Side-chain substitutions in a nanobody directed at a DUF4258 protein

The target was a DUF4258 domain-containing protein from an unclassified member of the Acidobacteriota, and the sequence used may represent only one domain. The binder was a nanobody of 117 residues. All structures and binding effects described here were computed, and none is an experimental observation.

Target sequence: MPLNPTLPEWWNWELSFTAHAELRMEQRGVTEVDVRAMLERATRYEPSVVEGRFMIHAAHQQLPWIVIVEPDVDARLLVVVTPYEVSQ

Starting nanobody: QVQLVESGGGLVQAGDSLRLSCAASGRTFSNLDLGWFRQAPGKERERVASIYAYGGSTDYADSVKGRFTISRDNAKRTLYLQMNTLKPEDTAVYYCAAEDPEGIQYWGQGTQVTVSS

Predicted structure:
């Protein structure tokens, strides 16, 4: 694994998908495999409105997407809150 | 969909106060979690303050605690940031942001705040 001092400790933690997140993924036409691929290729993130959550800037089918994540430090899991396509 | 428009930015001197406003349109305002972010030249965008739906609890970055106050007026569909005792390091583009109950983020265009010494 390459060391990148600008990426956070949680960057490569195991993903967790709640039933709520899975419902949103279905509504938006992406699978868990799609989200894993988006996050594997992503290199940029920033804080979201909610403390403890982050926006991962991603791409899917050559379109810009955002994956909102929340690191669970106690479980050492990266909880997927929602993925969505960026509106023009 | 939510549209956000910031106003109230400008050029001020260190020690001055400034109040930013963010007008929201498009959907129910009262269930949005809201925040102010800023990005100084050459730096990453950072969260300044958040105010949450229902109950109105707040979070602040350490660098602004005691000087900045976030507030919201649900009837006017408006988010505010009162900035007191401004310092040159507060110079940045300030962005209004919202997160809806589905977790989708919405952003304004930004308003410039410049604090000269």
């Amino acid at each position: 694994m390459p060391l990148n001092p600008t990426l956070p400790e949680w960057w490569n933690w195991e993903l967790s998908f709640t039933a709520h997140a899975e419902l949103r993924m279905e509504q938006r036409g992406v699978t868990e495999v799609d989200v894993r691929a988006m996050l594997e290729r992503a290199t940029r993130y920033e804080p979201s409105v909610v403390e403890g959550r982050f926006m991962i800037h991603a791409a899917h089918q050559q379109l810009p997407w955002i994956v909102i994540v929340e690191p669970d430090v106690d479980a050492r899991l990266l909880v997927v809150v929602t993925p969505y396509e960026v509106s023009q | 969909q939510v549209q956000l428009v910031e106003s109230g930015g400008g050029l001020v001197q260190a020690g001055d106060s400034l109040r930013l406003s963010c007008a929201a349109s498009g959907r129910t305002f009262s269930n949005l979690d809201l925040g102010w972010f800023r990005q100084a030249p050459g730096k990453e965008r950072e969260r300044v303050a958040s105010i949450y739906a229902y109950g109105g609890s707040t979070d602040y970055a350490d660098s602004v605690k005691g000087r900045f106050t976030i507030s919201r007026d649900n009837a006017k569909r408006t988010l505010y940031l009162q900035m007191n005792t401004l310092k040159p390091e507060d110079t940045a583009v300030y962005y209004c942001a919202a997160e809806d109950p589905e977790g989708i983020q919405y952003w304004g265009q930004g308003t410039q705040v410049t604090v000269s010494s």

Residues are numbered sequentially along each chain, without an antibody numbering scheme. The site on the target comprised helical residues (His20, Arg24, Arg28), strand residues (Arg44, Glu46, Pro47, Arg53, Met55, Ile68, Val81, Thr82, Tyr84) and a loop (Ser48, Val49, Val50). The starting nanobody, which could not be placed reliably on the target, served as the initial working design. Each variant was built from the working design of the time and compared with it.

The first variant changed leucine 34 to aspartate in CDR1, and alanine 98 to arginine, glutamate 102 to glutamine and glycine 103 to leucine in CDR3. Its predicted affinity was lower. Neither design had a dependable binding orientation, so the loss could not be traced to a contact or to any one substitution.

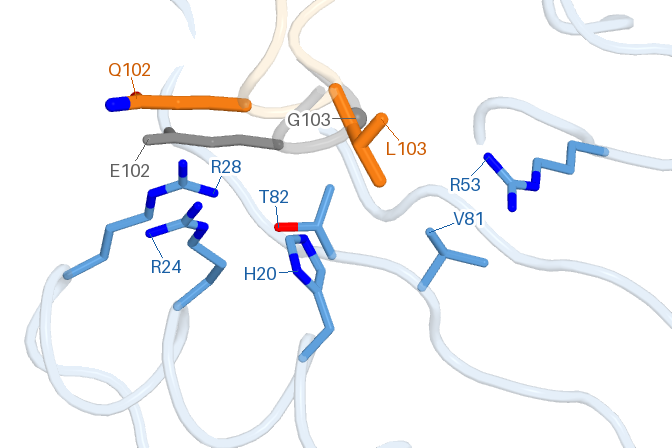
Glutamate 102 to glutamine and glycine 103 to leucine (old side chains gray, new ones orange), with target residues including His20, Arg24 and Arg28 in blue. These views use one predicted model apiece and draw its polar contacts as dashes; only those that persist from model to model count as bonds in the text.

Changing serine 50 to leucine in CDR2, with alanine 98 to glycine, glutamate 99 to aspartate and glutamine 105 to lysine in CDR3, gave a variant that came out behind in the prediction. Its placement remained uncertain, leaving no contacts to interpret.

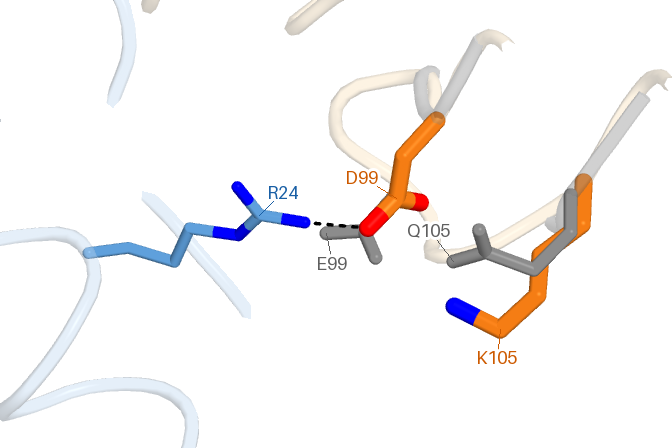
Glutamine 105 to lysine and glutamate 99 to aspartate, with the old binder laid onto the new pose and target Arg24 shown.

Alanine 97 to asparagine, at the base of CDR3, decreased predicted affinity. The side chain became larger and polar, but the model did not establish what it faced.

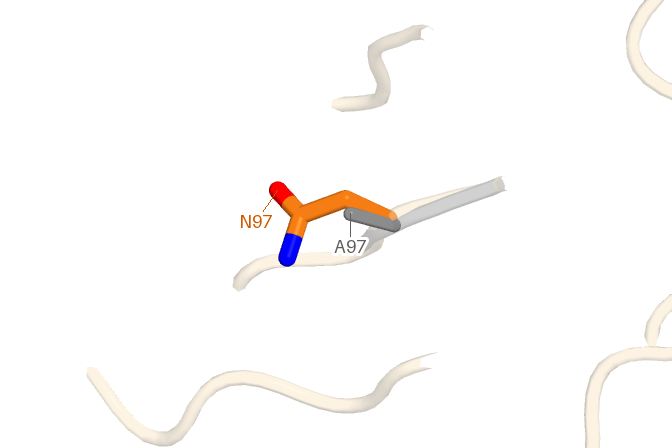
Alanine 97 to asparagine, with the old binder laid onto the new pose and no target residue near enough to draw.

For tyrosine 52 to glutamate in CDR2, the predicted effect was negative. An aromatic ring gave way to a flexible acid, and the nanobody still had no settled position.

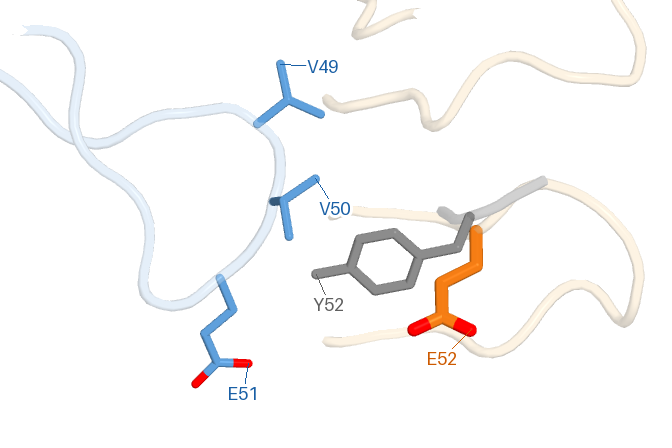
Tyrosine 52 to glutamate, with target Val49, Val50 and Glu51.

A variant with glutamate 102 to serine, glycine 103 to alanine, isoleucine 104 to leucine and glutamine 105 to phenylalanine was inferior by the score. This less polar stretch of CDR3 produced no reliable complex.

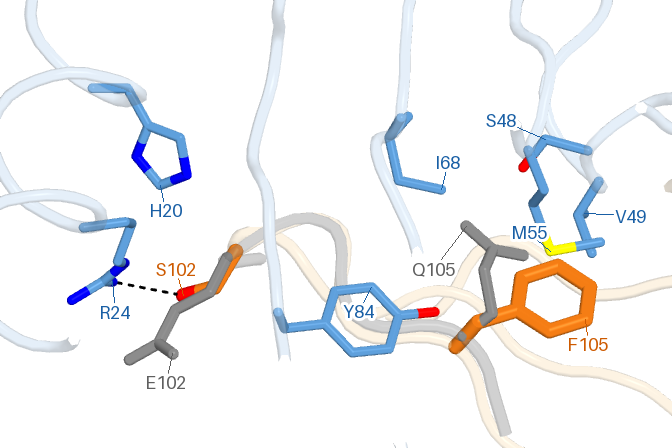
Glutamine 105 to phenylalanine and glutamate 102 to serine, with target residues including His20, Arg24, Met55 and Tyr84.

With alanine 97 to threonine, predicted affinity was lower. Like asparagine, threonine added bulk and polarity without defining an interface.

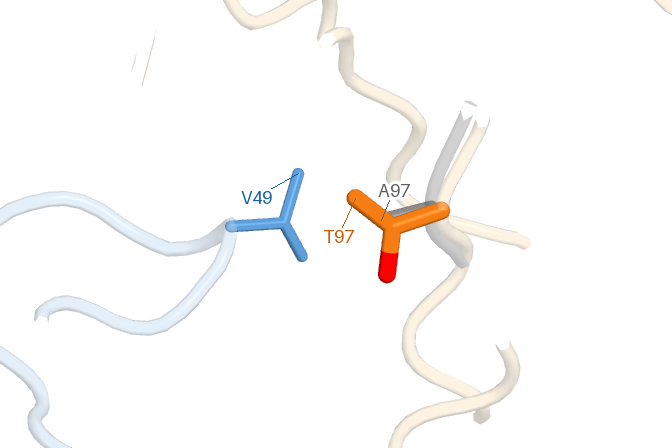
Alanine 97 to threonine, with target Val49.

Leucine 34 to tyrosine, tyrosine 52 to asparagine, alanine 98 to valine and glutamate 99 to aspartate together came out behind in the prediction. These substitutions spanned all three CDRs, and the docking was too doubtful to suggest a cause.

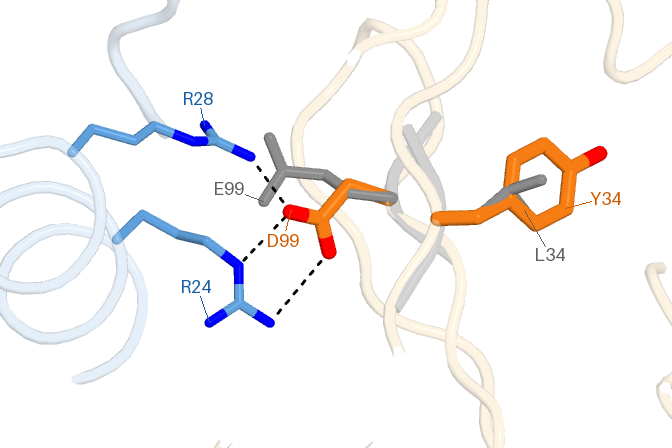
Glutamate 99 to aspartate and leucine 34 to tyrosine, with the old binder laid onto the new pose and target Arg24 and Arg28 shown.

Glutamate 102 to alanine left predicted affinity about the same. With both designs poorly placed, this said little about the value of the charge in a formed interface.

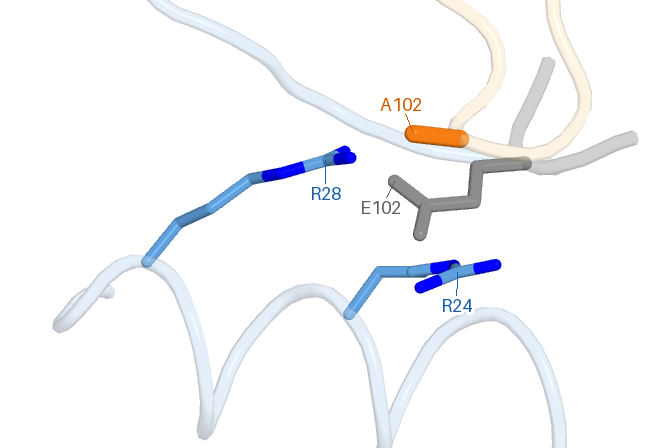
Glutamate 102 to alanine, with target Arg24 and Arg28.

On changing tyrosine 52 to aspartate, predicted affinity decreased. The shorter acid, like glutamate, yielded no trustworthy orientation, and the starting sequence remained the working design.

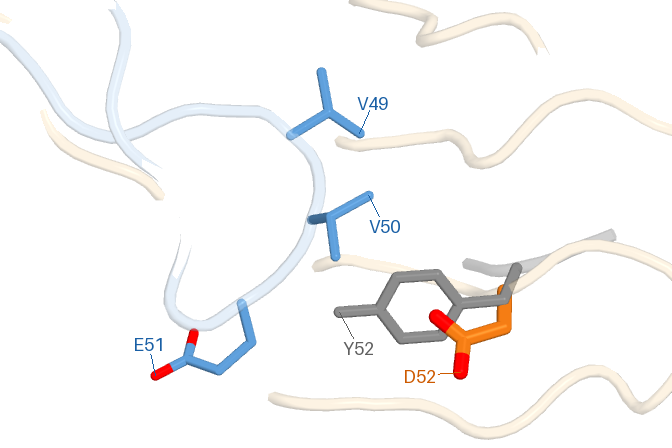
Tyrosine 52 to aspartate, with target Val49, Val50 and Glu51.

Tyrosine 54 to serine in CDR2 increased predicted affinity, and this variant became the working design. The nanobody now adopted a defined position, although its Ser54 made no persistent contact with the target. The benefit therefore appeared indirect: removing the ring may have relieved an obstruction or altered the loop's conformation.

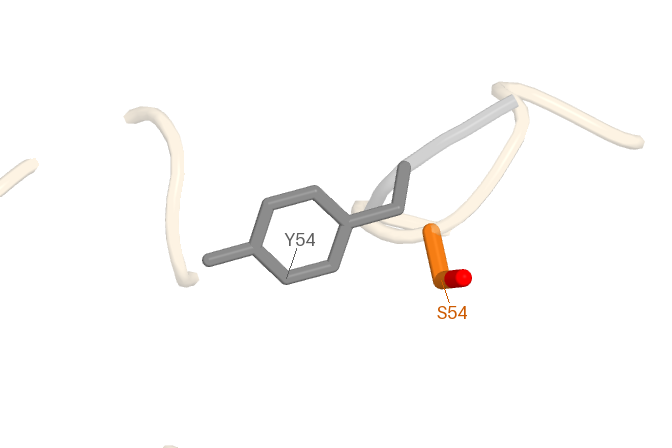
Tyrosine 54 to serine, with no target residue near enough to draw.

The predicted effect of glutamate 102 to tryptophan was negative. In the working design, Glu102 had rested against target Arg24, formed a salt bridge with Arg28 and hydrogen-bonded through its own backbone to His20. With tryptophan, the defined orientation was lost. A bulky neutral ring probably suited this basic helical face less well than an acid, whose charge may have mattered only once the nanobody was seated.

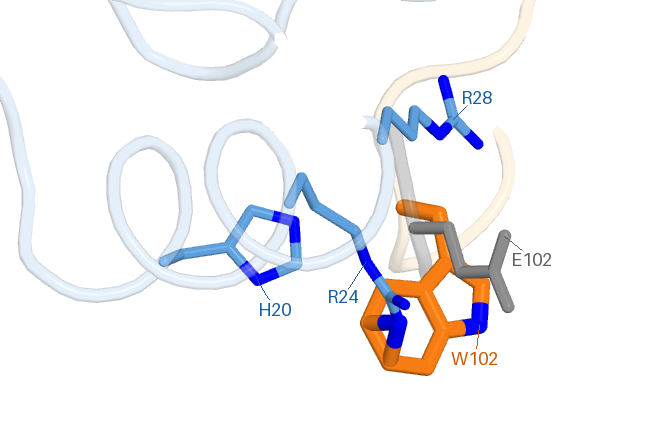
Glutamate 102 to tryptophan, with target His20, Arg24 and Arg28.

Combining tyrosine 52 to isoleucine, glutamate 102 to aspartate, glycine 103 to tryptophan and isoleucine 104 to leucine made predicted affinity far lower. Previously, the binder's Tyr52 had lain against target Val50 and hydrogen-bonded to the backbone of Glu51, while Glu102 engaged the helix. Binder Gly103 had just grazed target Ile68, Thr82 and Tyr84, and binder Ile104 had leaned on Tyr84. The variant could not be placed reliably, and no single substitution could be blamed.

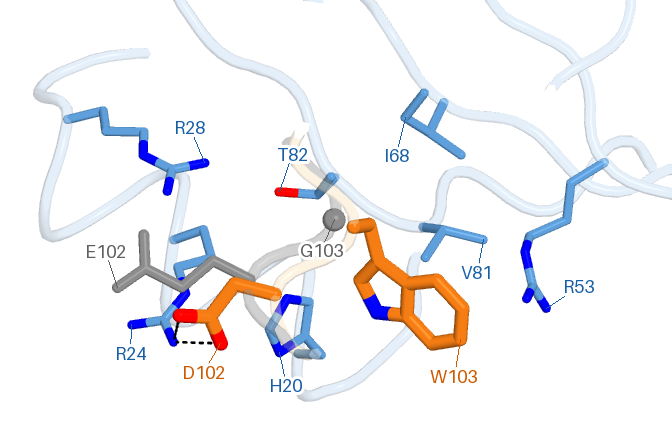
Glycine 103 to tryptophan and glutamate 102 to aspartate, with target residues including His20, Arg24, Arg28 and Ile68.

Glycine 103 to tyrosine was superior by the score and was carried forward. Where glycine had offered only glancing contact, the ring packed against target His20, Arg53 and Val81. Tyrosine can cover aliphatic surface and lie against histidine or arginine, so it plausibly filled vacant space between helix and strands. The gain came even though binder Asp59 lost contact with target Glu51, and binder Glu102 gave up its packing on Arg24 and its salt bridge with Arg28, pairing with Arg24 instead.

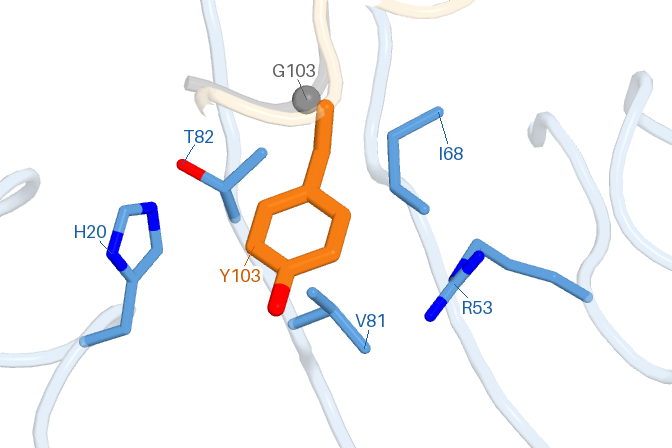
Glycine 103 to tyrosine, with target His20, Arg53, Ile68, Val81 and Thr82.

Glutamine 105 to tyrosine came out far behind in the prediction. The glutamine had packed against target Met55 and Ile68, with a hydrogen bond from its backbone to Tyr84. Tyrosine kept these interactions and also reached the target loop, touching Ser48 and Val49 and hydrogen-bonding to Ser48 and the Val49 backbone. The contacts did not explain the loss. Crowding by the rigid ring was one possibility, and added contacts were evidently no guarantee of a better prediction.

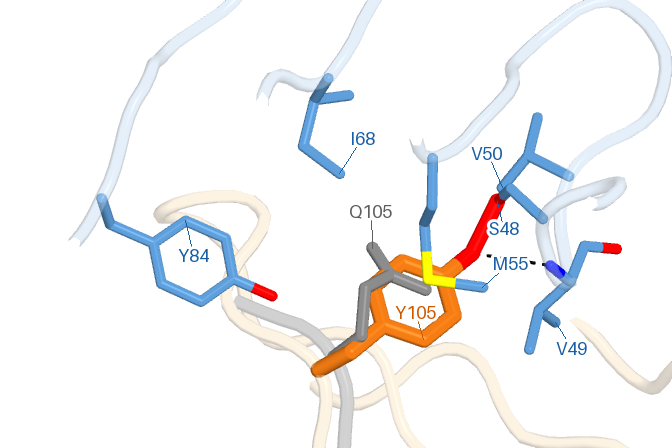
Glutamine 105 to tyrosine, with target residues including Ser48, Val49, Met55 and Tyr84.

Predicted affinity fell when tyrosine 103 was changed to glutamine, so tyrosine was retained. Glutamine still touched target Val81 but no longer packed against His20 or Arg53. Binder Glu102 reverted to packing on Arg24 and pairing with Arg28, and binder Gln105 gained a hydrogen bond to the backbone of target Val49. These changes did not compensate, suggesting that the broad ring fitted position 103 better than either glycine or a flexible amide.

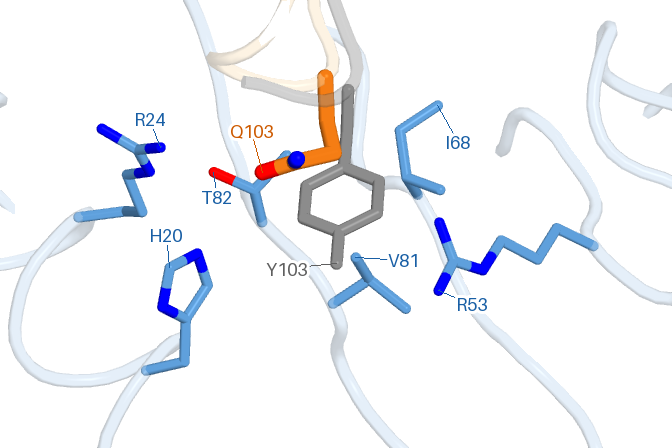
Tyrosine 103 to glutamine, with target residues including His20, Arg53 and Val81.

Asparagine 31 to threonine and aspartate 33 to alanine in CDR1, together with tyrosine 52 to aspartate and alanine 97 to asparagine, gave far higher predicted affinity, and all four were carried forward. Position 31 had no lasting target contact before or after. Binder Asp33 had packed against target Val50, whereas alanine only brushed Val49 and Val50. Binder Asp52 gave up the tyrosine's contacts with Val50 and Glu51, while Asn97 packed against target Val49, which alanine had scarcely reached.

The binder's framework contacts shifted too. Its Phe37 left target Ser48 and gained Met55, its Arg47 moved from Val49 and Glu51 to Pro47, and its Arg45 approached the like-charged Arg44. Removing an acid from beside a valine and reseating the target loop may have helped, but no substitution could be credited alone. Asp52 and Asn97 had each been unfavorable in the starting sequence, so their effects either depended on context or were outweighed here.

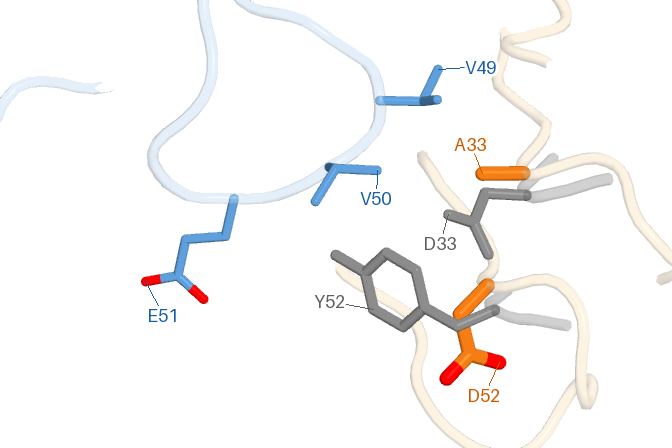
Aspartate 33 to alanine and tyrosine 52 to aspartate, with target Val49, Val50 and Glu51.

For serine 50 to tyrosine, the predicted effect was strongly negative. Serine had sat against target Val49 and hydrogen-bonded to its backbone, whereas tyrosine packed on Val49 and Val50 without that bond. Binder Arg47 moved from target Pro47 to Val49, gaining a backbone hydrogen bond there, binder Phe37 lost Met55, and binder Arg45 withdrew from Arg44. The large ring probably displaced the target loop from its seat against the framework.

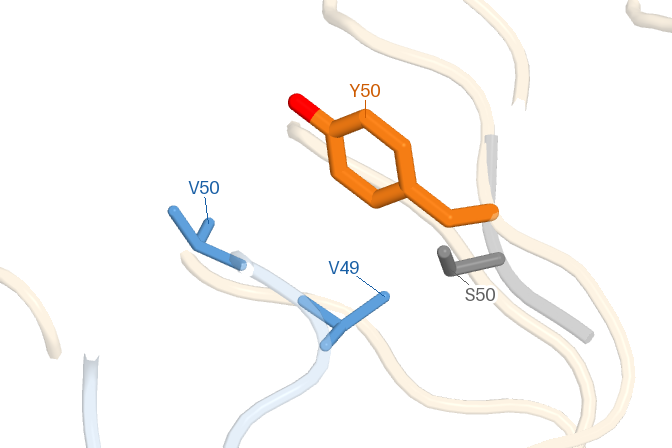
Serine 50 to tyrosine, with target Val49 and Val50.

The best design overall therefore carried Thr31, Ala33, Asp52, Ser54, Asn97 and Tyr103. It was far superior to the starting nanobody by the score, and its interface was modelled with confidence.

Final nanobody: QVQLVESGGGLVQAGDSLRLSCAASGRTFSTLALGWFRQAPGKERERVASIDASGGSTDYADSVKGRFTISRDNAKRTLYLQMNTLKPEDTAVYYCNAEDPEYIQYWGQGTQVTVSS

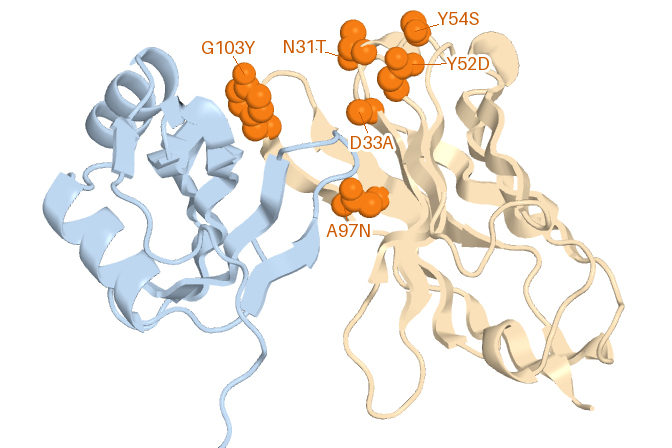
The whole final complex, with the target pale blue, the binder pale orange and side chains that differ from the start as orange spheres.

Taken together, the predictions favored a CDR3 that spanned the target's helix and strands. An acid at binder position 102 paired with target Arg24, and tyrosine at 103 lay among His20, Arg53, Ile68, Val81 and Thr82. Binder Ile104 supplied aliphatic packing on Tyr84, Gln105 covered Met55 and Ile68, and Glu99 formed a salt bridge with Arg53 and a hydrogen bond with Ser48. Around target Val49, the model favored a small hydrogen-bonding residue at binder position 50, accompanied by Asn97 and Phe37. In the framework, Phe37 and Trp107 packed on target Met55, Arg45 paired with Glu46 despite the nearby Arg44, and Arg47 held Pro47 and the Ser48 backbone. Of these positions, only 50, 97, 102, 103 and 105 were varied singly, so the other preferences rested mainly on modelled contacts. The predictions disfavored tyrosine at binder positions 50, 54 and 105, tryptophan at 102, and glycine or glutamine at 103. Among the positions tested, added aromatic bulk was favored only at 103, where the target appeared to have room for it.